# Refining a minibinder against a DUF371 domain-containing protein

The target is a DUF371 domain-containing protein from the TACK group.

Target sequence: MIVYEEVEAHGHPNIQAKHRTTIEITKDEEVTLRGDCIIGVKANKSVYDLSDSFKNSLKTDYSILVIVLETNNYREIILAQGSCNLVLGDNRRIIIRKSNYIEPATIGIKANKAAHDLDRKLVKELKDPGTILKIKLYVINSLELDKLVEFYT

Starting binder sequence: MSDEEKYEKLDKKKLTPKELKKLVKEIAEKLVKAAKKGDKKKAKKFFEFMFKRLMKIAEDYQGKPELGEEFDEILQSVLDDLKEIIDEAKKK

The two are predicted to dock like this:
């Protein structure tokens, strides 16, 4: 079963998207040079604002998270995994990681892309504060599969 | 050749999105079969293979937004297949 969420964020002139292991979207309006994982600001949702259905579907070890980033001219697709160890409690940010590291903002681990891996043309558009970044989040069939594994084990 | 060896070899081979979709369905069937036998370790390995195949499908749809509807349809098709496989497994 697919569970879906949509987040909207904005560009910022200081977005560099150079971090090699992390992607971050934030409700904050400002980006410092230390925020080289940030790809969107002024987000309308943090992890806290995601539905309970969406959060529950991510908190299994058999969940796949598909992240689709869209601007006017470019689209980027990122895949990650959920985890039964996700906290999903942060009220400012959303984070995706290549590693297994989990903090309250982490919604995906073992991602195939981090900020550094994004198309530089997409990143260039994200430097414009007028750019709308649409973030589409899909969780694939985690609850039904997890129940099947638990039933037989 | 074990299933793990087979899928690791295919991981290095260039496949079309159609071929990858068929492979994802096959892996999902093996994942469910392993889960029904209570083999958590094997079920997790098939899940990781399925994840890698979905990443390769996504690479072929990387680009401009006009291809997004086609990717969404493929994604929905994969999920429909997985649901059918799970539902059939529950009947047995």
């Amino acid at each position: 079963m697919i569970v879906y969420e949509e987040v909207e964020a904005h560009g910022h002139p200081n977005i560099q998207a150079k971090h090699r292991t992390t992607i971050e979207i934030t409700k904050d309006e400002e980006v410092t040079l230390r925020g080289d994982c940030i790809i969107g600001v002024k987000a309308n949702k943090s992890v806290y604002d995601l539905s309970d259905s969406f959060k529950n579907s991510l908190k299994t070890d058999y969940s796949i998270l598909v992240i689709v980033l869209e601007t006017n001219n470019y689209r980027e697709i990122i895949l990650a995994q959920g985890s039964c160890n996700l906290v999903l409690g942060d009220n400012r940010r959303i984070i995706i990681r290549k590693s297994n590291y989990i903090e309250p903002a982490t919604i995906g681990i073992k991602a195939n892309k981090a900020a550094h891996d994004l198309d530089r043309k997409l990143v260039k558009e994200l430097k414009d504060p007028g750019t709308i970044l649409k973030i589409k989040l899909y969780v694939i069939n985690s609850l039904e599969l997890d129940k099947l594994v638990e039933f037989y084990t | 050749m074990s299933d793990e060896e087979k899928y690791e070899k295919l991981d290095k081979k260039k496949l079309t999105p159609k071929e990858l979709k068929k492979l994802v369905k096959e892996i999902a069937e093996k994942l469910v079969k392993a889960a029904k036998k209570g083999d958590k370790k094997k079920a997790k390995k098939f899940f990781e293979f399925m994840f890698k195949r979905l990443m390769k499908i996504a690479e072929d749809y990387q680009g401009k937004p006009e291809l997004g509807e086609e990717f969404d349809e493929i994604l929905q098709s994969v999920l429909d297949d997985l649901k059918e496989i799970i539902d059939e497994a529950k009947k047995k």

All structures and binding effects described here were inferred by computation, not observed in experiments.

## Step 1: F51W

Under F51W, the binder's predicted affinity moved downward, and the starting design remained the current lead. In helix 3, tryptophan lay against the same target residues as phenylalanine had: Ile64, Leu79, Ala80 and Gln81. However, the binder's Phe47 and Glu48 both lost hold of target Gln81, suggesting that the larger ring disturbed its neighbours.

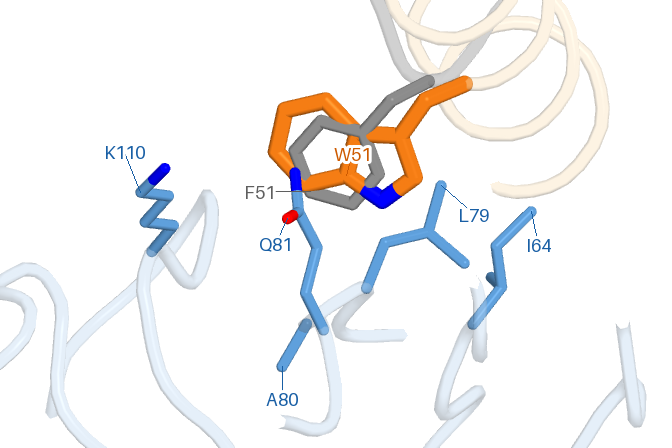
F51W is shown with target Ile64, Leu79, Ala80, Gln81 and Lys110, with the old side chain gray, the new one orange and the target's residues blue. Each close-up shows one of several predicted models, with close polar atoms joined by dashes; some don't hold up in repeat predictions, and the text doesn't count them.

## Step 2: E48Q

Carrying E48Q, the binder was predicted to bind more weakly than the current lead, so the change was dropped. Glu48, in helix 3, had formed a hydrogen bond to target Gln81 and a salt bridge with target Lys110. Glutamine kept the hydrogen bond but, being neutral, could not keep the salt bridge, which probably accounted for the decline.

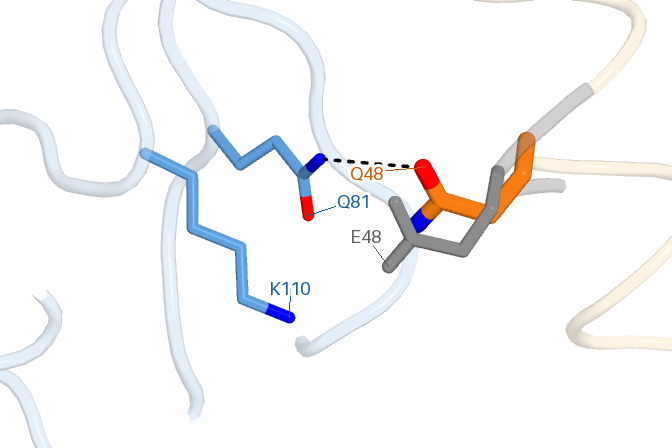
E48Q is shown with target Gln81 and Lys110.

## Step 3: D72Q

Introducing D72Q left the computed affinity about the same, and it was not kept. Asp72, in helix 4, had only grazed target Arg75 and Tyr138, and glutamine grazed Tyr138 alone. Nearby, a backbone hydrogen bond to target Arg75 passed from the binder's Gly63 to its Pro65, with no evident net benefit.

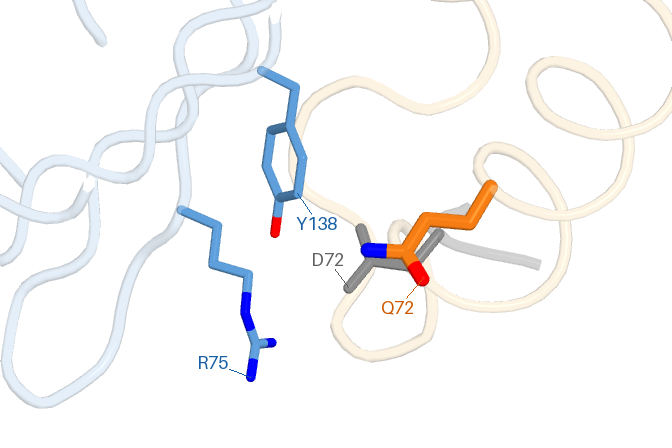
D72Q is shown with target Arg75 and Tyr138.

## Step 4: K44R

Under K44R, the modelled affinity rose, and this variant became the current lead. Lys44, in helix 3, had hydrogen-bonded to the backbone of target Asp61. Arginine retained that bond, settled against target Tyr62 and added a hydrogen bond to target Gln81. Its broad guanidinium group can reach several partners at once, which apparently outweighed its closeness to the positive charge of target Lys110.

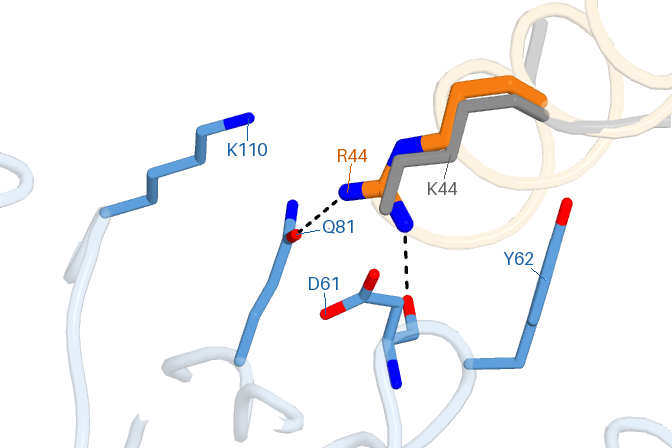
K44R is shown with target Asp61, Tyr62, Gln81 and Lys110.

## Step 5: P65A

With P65A, the binder was expected to bind much like the current lead, which stayed in place. Pro65, in the loop between helices 3 and 4, had brushed target Asn73 and Arg75. Alanine brushed these and Tyr74 just as lightly, so proline's rigid ring seemed dispensable here.

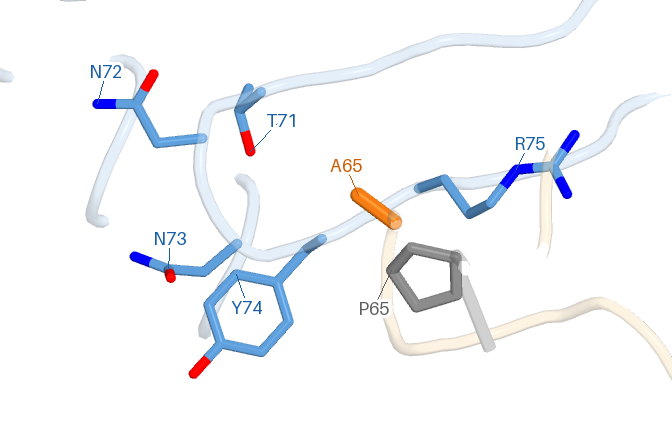
P65A is shown with target residues Thr71 through Arg75.

## Step 6: A58P

Introducing A58P sharply decreased the predicted affinity, and the change was rejected. Ala58, in helix 3, had rested against target Ile77, whereas the variant could not be placed on the target with confidence. Proline lacks the backbone NH needed for helical hydrogen bonding, so it may have distorted a helix that supplied much of the interface.

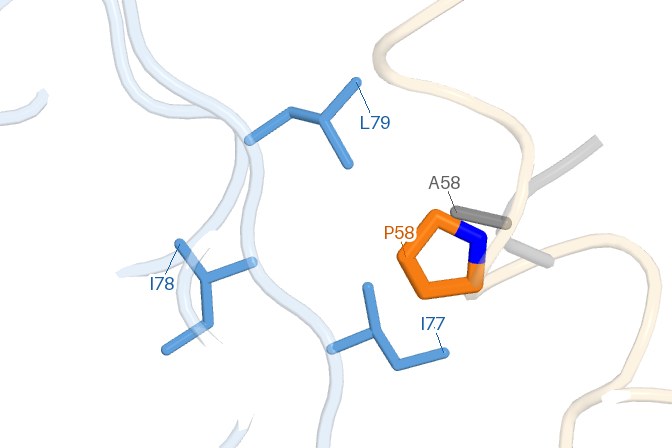
A58P, laid onto the earlier design's pose, is shown with target Ile77, Ile78 and Leu79.

## Step 7: D87N

Under D87N, the computed affinity hardly moved, and the current lead was retained. Asp87, in helix 4, had sat near the like-charged target Glu144 in the starting model, so removing its charge might have been expected to help. In this comparison, though, neither aspartate nor asparagine made a lasting contact with the target.

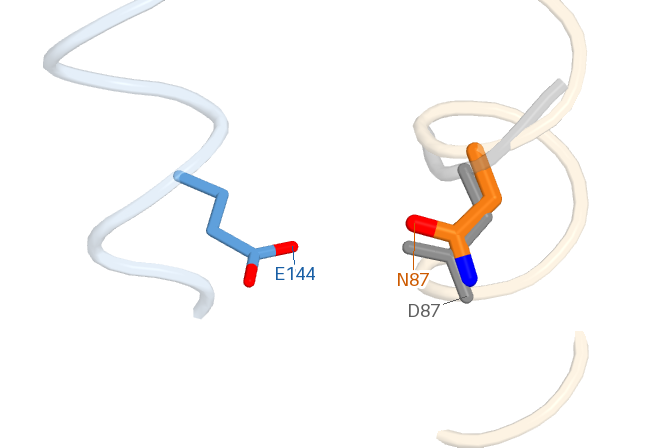
D87N is shown with target Glu144.

## Step 8: A43I

Carrying A43I, the design was predicted to be a far weaker binder than the current lead and was set aside. Ala43, in helix 3, had been in faint contact with target Tyr62. With isoleucine, no reliable binding arrangement emerged. A bulky, branched side chain may not have fitted where a methyl group had.

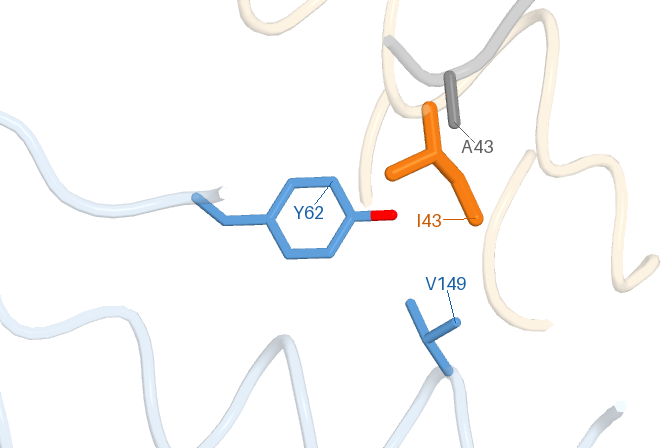
A43I is shown with target Tyr62 and Val149.

## Step 9: F47M

Introducing F47M greatly reduced the modelled affinity, so phenylalanine stayed. Phe47, in helix 3, had pressed against target Tyr62, Ile64 and Gln81, while the methionine variant had no dependable placement. Methionine is also hydrophobic, but its flexible chain probably could not replace a flat, rigid ring spanning those residues.

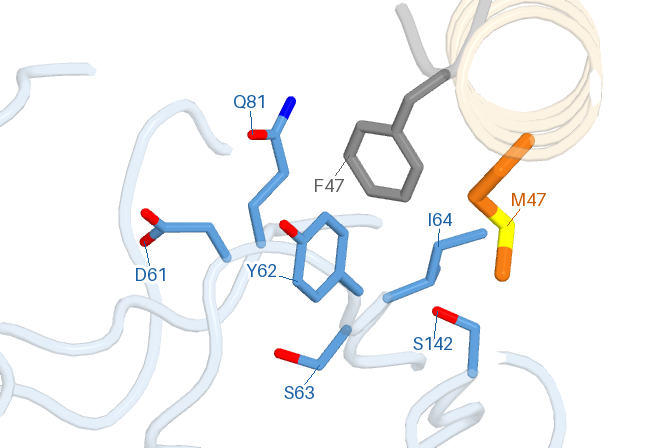
F47M is shown with target Asp61 through Ile64, Gln81 and Ser142.

## Step 10: M50Q

Under M50Q, the predicted affinity fell steeply, and the change was discarded. Met50, in helix 3, had only skimmed target Ile64, yet glutamine left the binder's position on the target uncertain. So light a contact does not explain the loss. One possibility is that a polar amide unsettled hydrophobic packing within the binder.

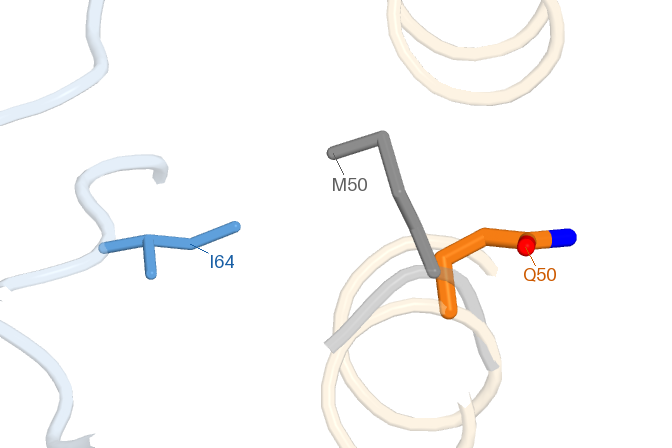
M50Q is shown with target Ile64.

## Step 11: A43Y

With A43Y, the binder was expected to bind far more weakly than the current lead, which again stood. Where Ala43 had grazed target Tyr62, tyrosine leaned on target Leu145, and the binder shifted. Its Phe47 reached target Ser142, but Val32 left target Leu148, Lys40 left target Thr153, and Arg44 lost its bond to the target's Asp61 backbone. Together with A43I, this suggested there was little room at position 43.

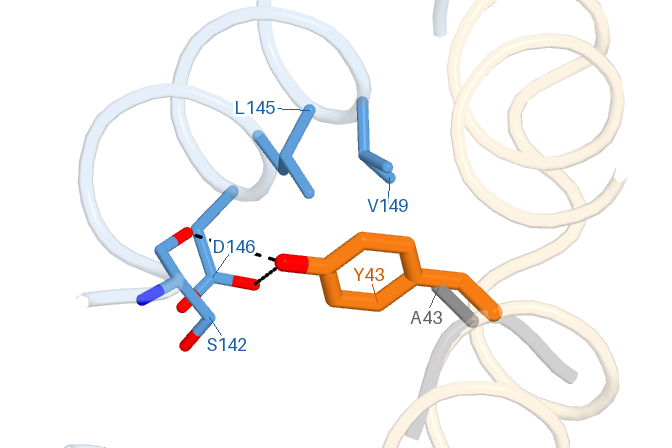
A43Y is shown with target Ser142, Leu145, Asp146 and Val149, with the old binder laid onto the new pose.

## Step 12: G68S

Introducing G68S increased the computed affinity, making the design with K44R and G68S the current lead. The contacts did not explain this. Both glycine and serine, in helix 4, only brushed target Arg75, and the binder lost Val32's contact with target Leu148 and Gly63's backbone bond to target Arg75. Serine is less flexible than glycine and may have steadied the helix.

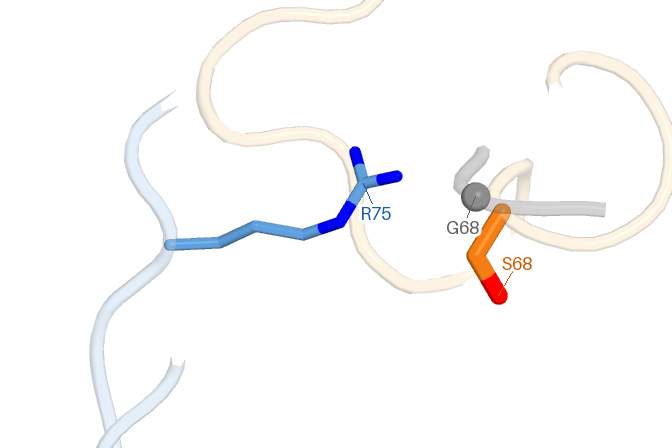
G68S is shown with target Arg75.

## Step 13: L54V

Under L54V, the modelled affinity declined, and leucine was kept. Leu54, in helix 3, had nestled against target Ile64, whereas valine met target Leu79 instead. Valine is shorter and less suited to helices, and its new contact apparently did not make up for the old one.

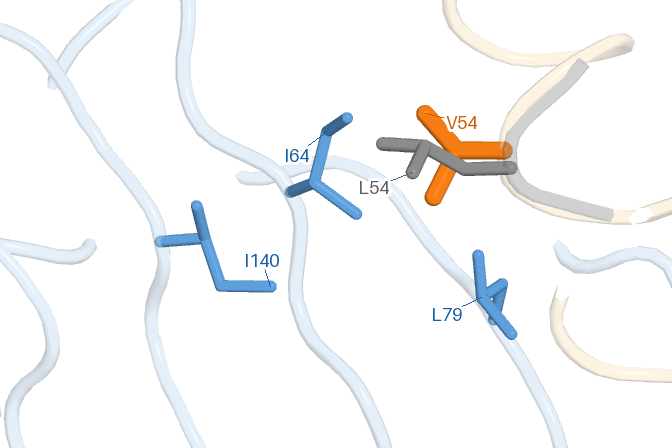
L54V is shown with target Ile64, Leu79 and Ile140.

## Step 14: L31G

Carrying L31G, the binder was predicted to be much weaker than the current lead, so the change went no further. Leu31, in helix 2, had lain against target Tyr62 and Leu145. Glycine made no stable contact, and the binder adopted a different pose. Removing the side chain probably cost a hydrophobic anchor and may also have loosened the helix.

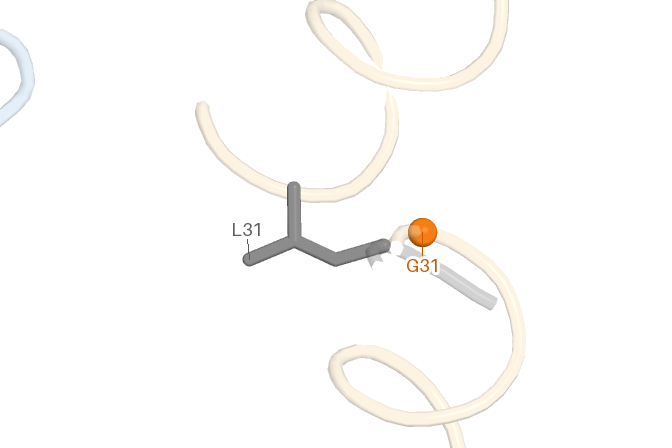
L31G is shown with the old binder laid onto the new pose and no target residue near enough to draw.

## Step 15: L79Q

Introducing L79Q raised the predicted affinity, and this variant became the current lead. The binder's Leu79, in helix 4, had rested against target Ile2. Glutamine preserved that contact and added a hydrogen bond to the backbone of target Asn141, while the binder's Ala43 drew closer to target Tyr62. The site seemed to suit a side chain with a nonpolar stem and a polar tip.

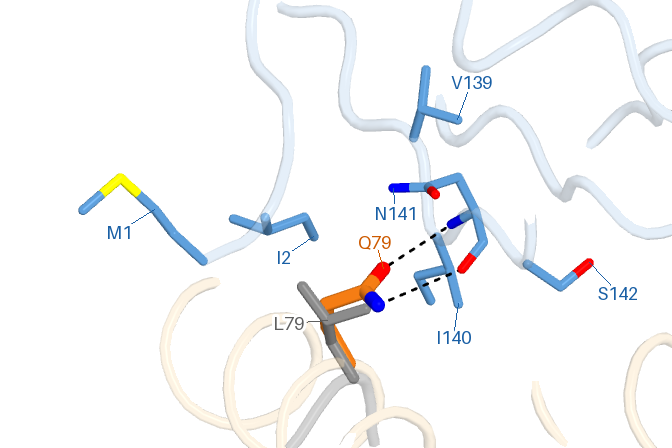
L79Q is shown with target Met1, Ile2 and Val139 through Ser142.

## The final design

The best design combined K44R, G68S and L79Q. Its modelled interface was confident, and it was predicted to bind far better than the starting design.

Final binder sequence: MSDEEKYEKLDKKKLTPKELKKLVKEIAEKLVKAAKKGDKKKARKFFEFMFKRLMKIAEDYQGKPELSEEFDEILQSVQDDLKEIIDEAKKK

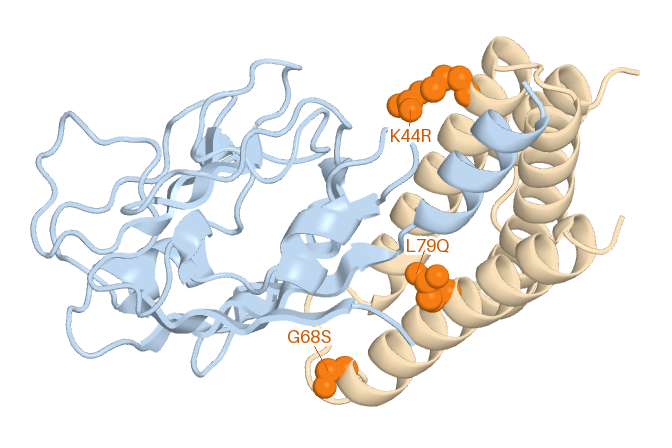
The whole final complex is shown with the target pale blue, the binder pale orange and the side chains that differ from the start as orange spheres.

## What this target wants from a binder

The predictions favored a closely fitted hydrophobic centre. On the binder, that meant phenylalanine at 47 and 51 and leucine at 54, together covering target Tyr62, Ile64 and Leu79 through Gln81, with Leu31 against target Tyr62 and Leu145. The binder's Phe71 and Leu75 extended this surface over target Val66, and its Gln62 bonded to the target's Arg75 and Ile77 backbone, although these positions were never varied.

Around that centre, the predictions favored polar side chains with specific partners: arginine at 44 for target Asp61 and Gln81, glutamate at 48 for target Gln81 and Lys110, and glutamine at 79 for the target's Asn141 backbone. Serine was preferred to glycine at 68 for unclear reasons, while the changes tried at 65, 72 and 87 made little difference.

They disfavored extra bulk at binder positions 43 and 51, loss of the ring at 47, smaller side chains at 31 and 54, a neutral amide at 48, a polar replacement for Met50, and proline at 58. Positions 43 and 50 had scarcely touched the target when they were changed, so a light contact was no guarantee that a residue could be freely replaced.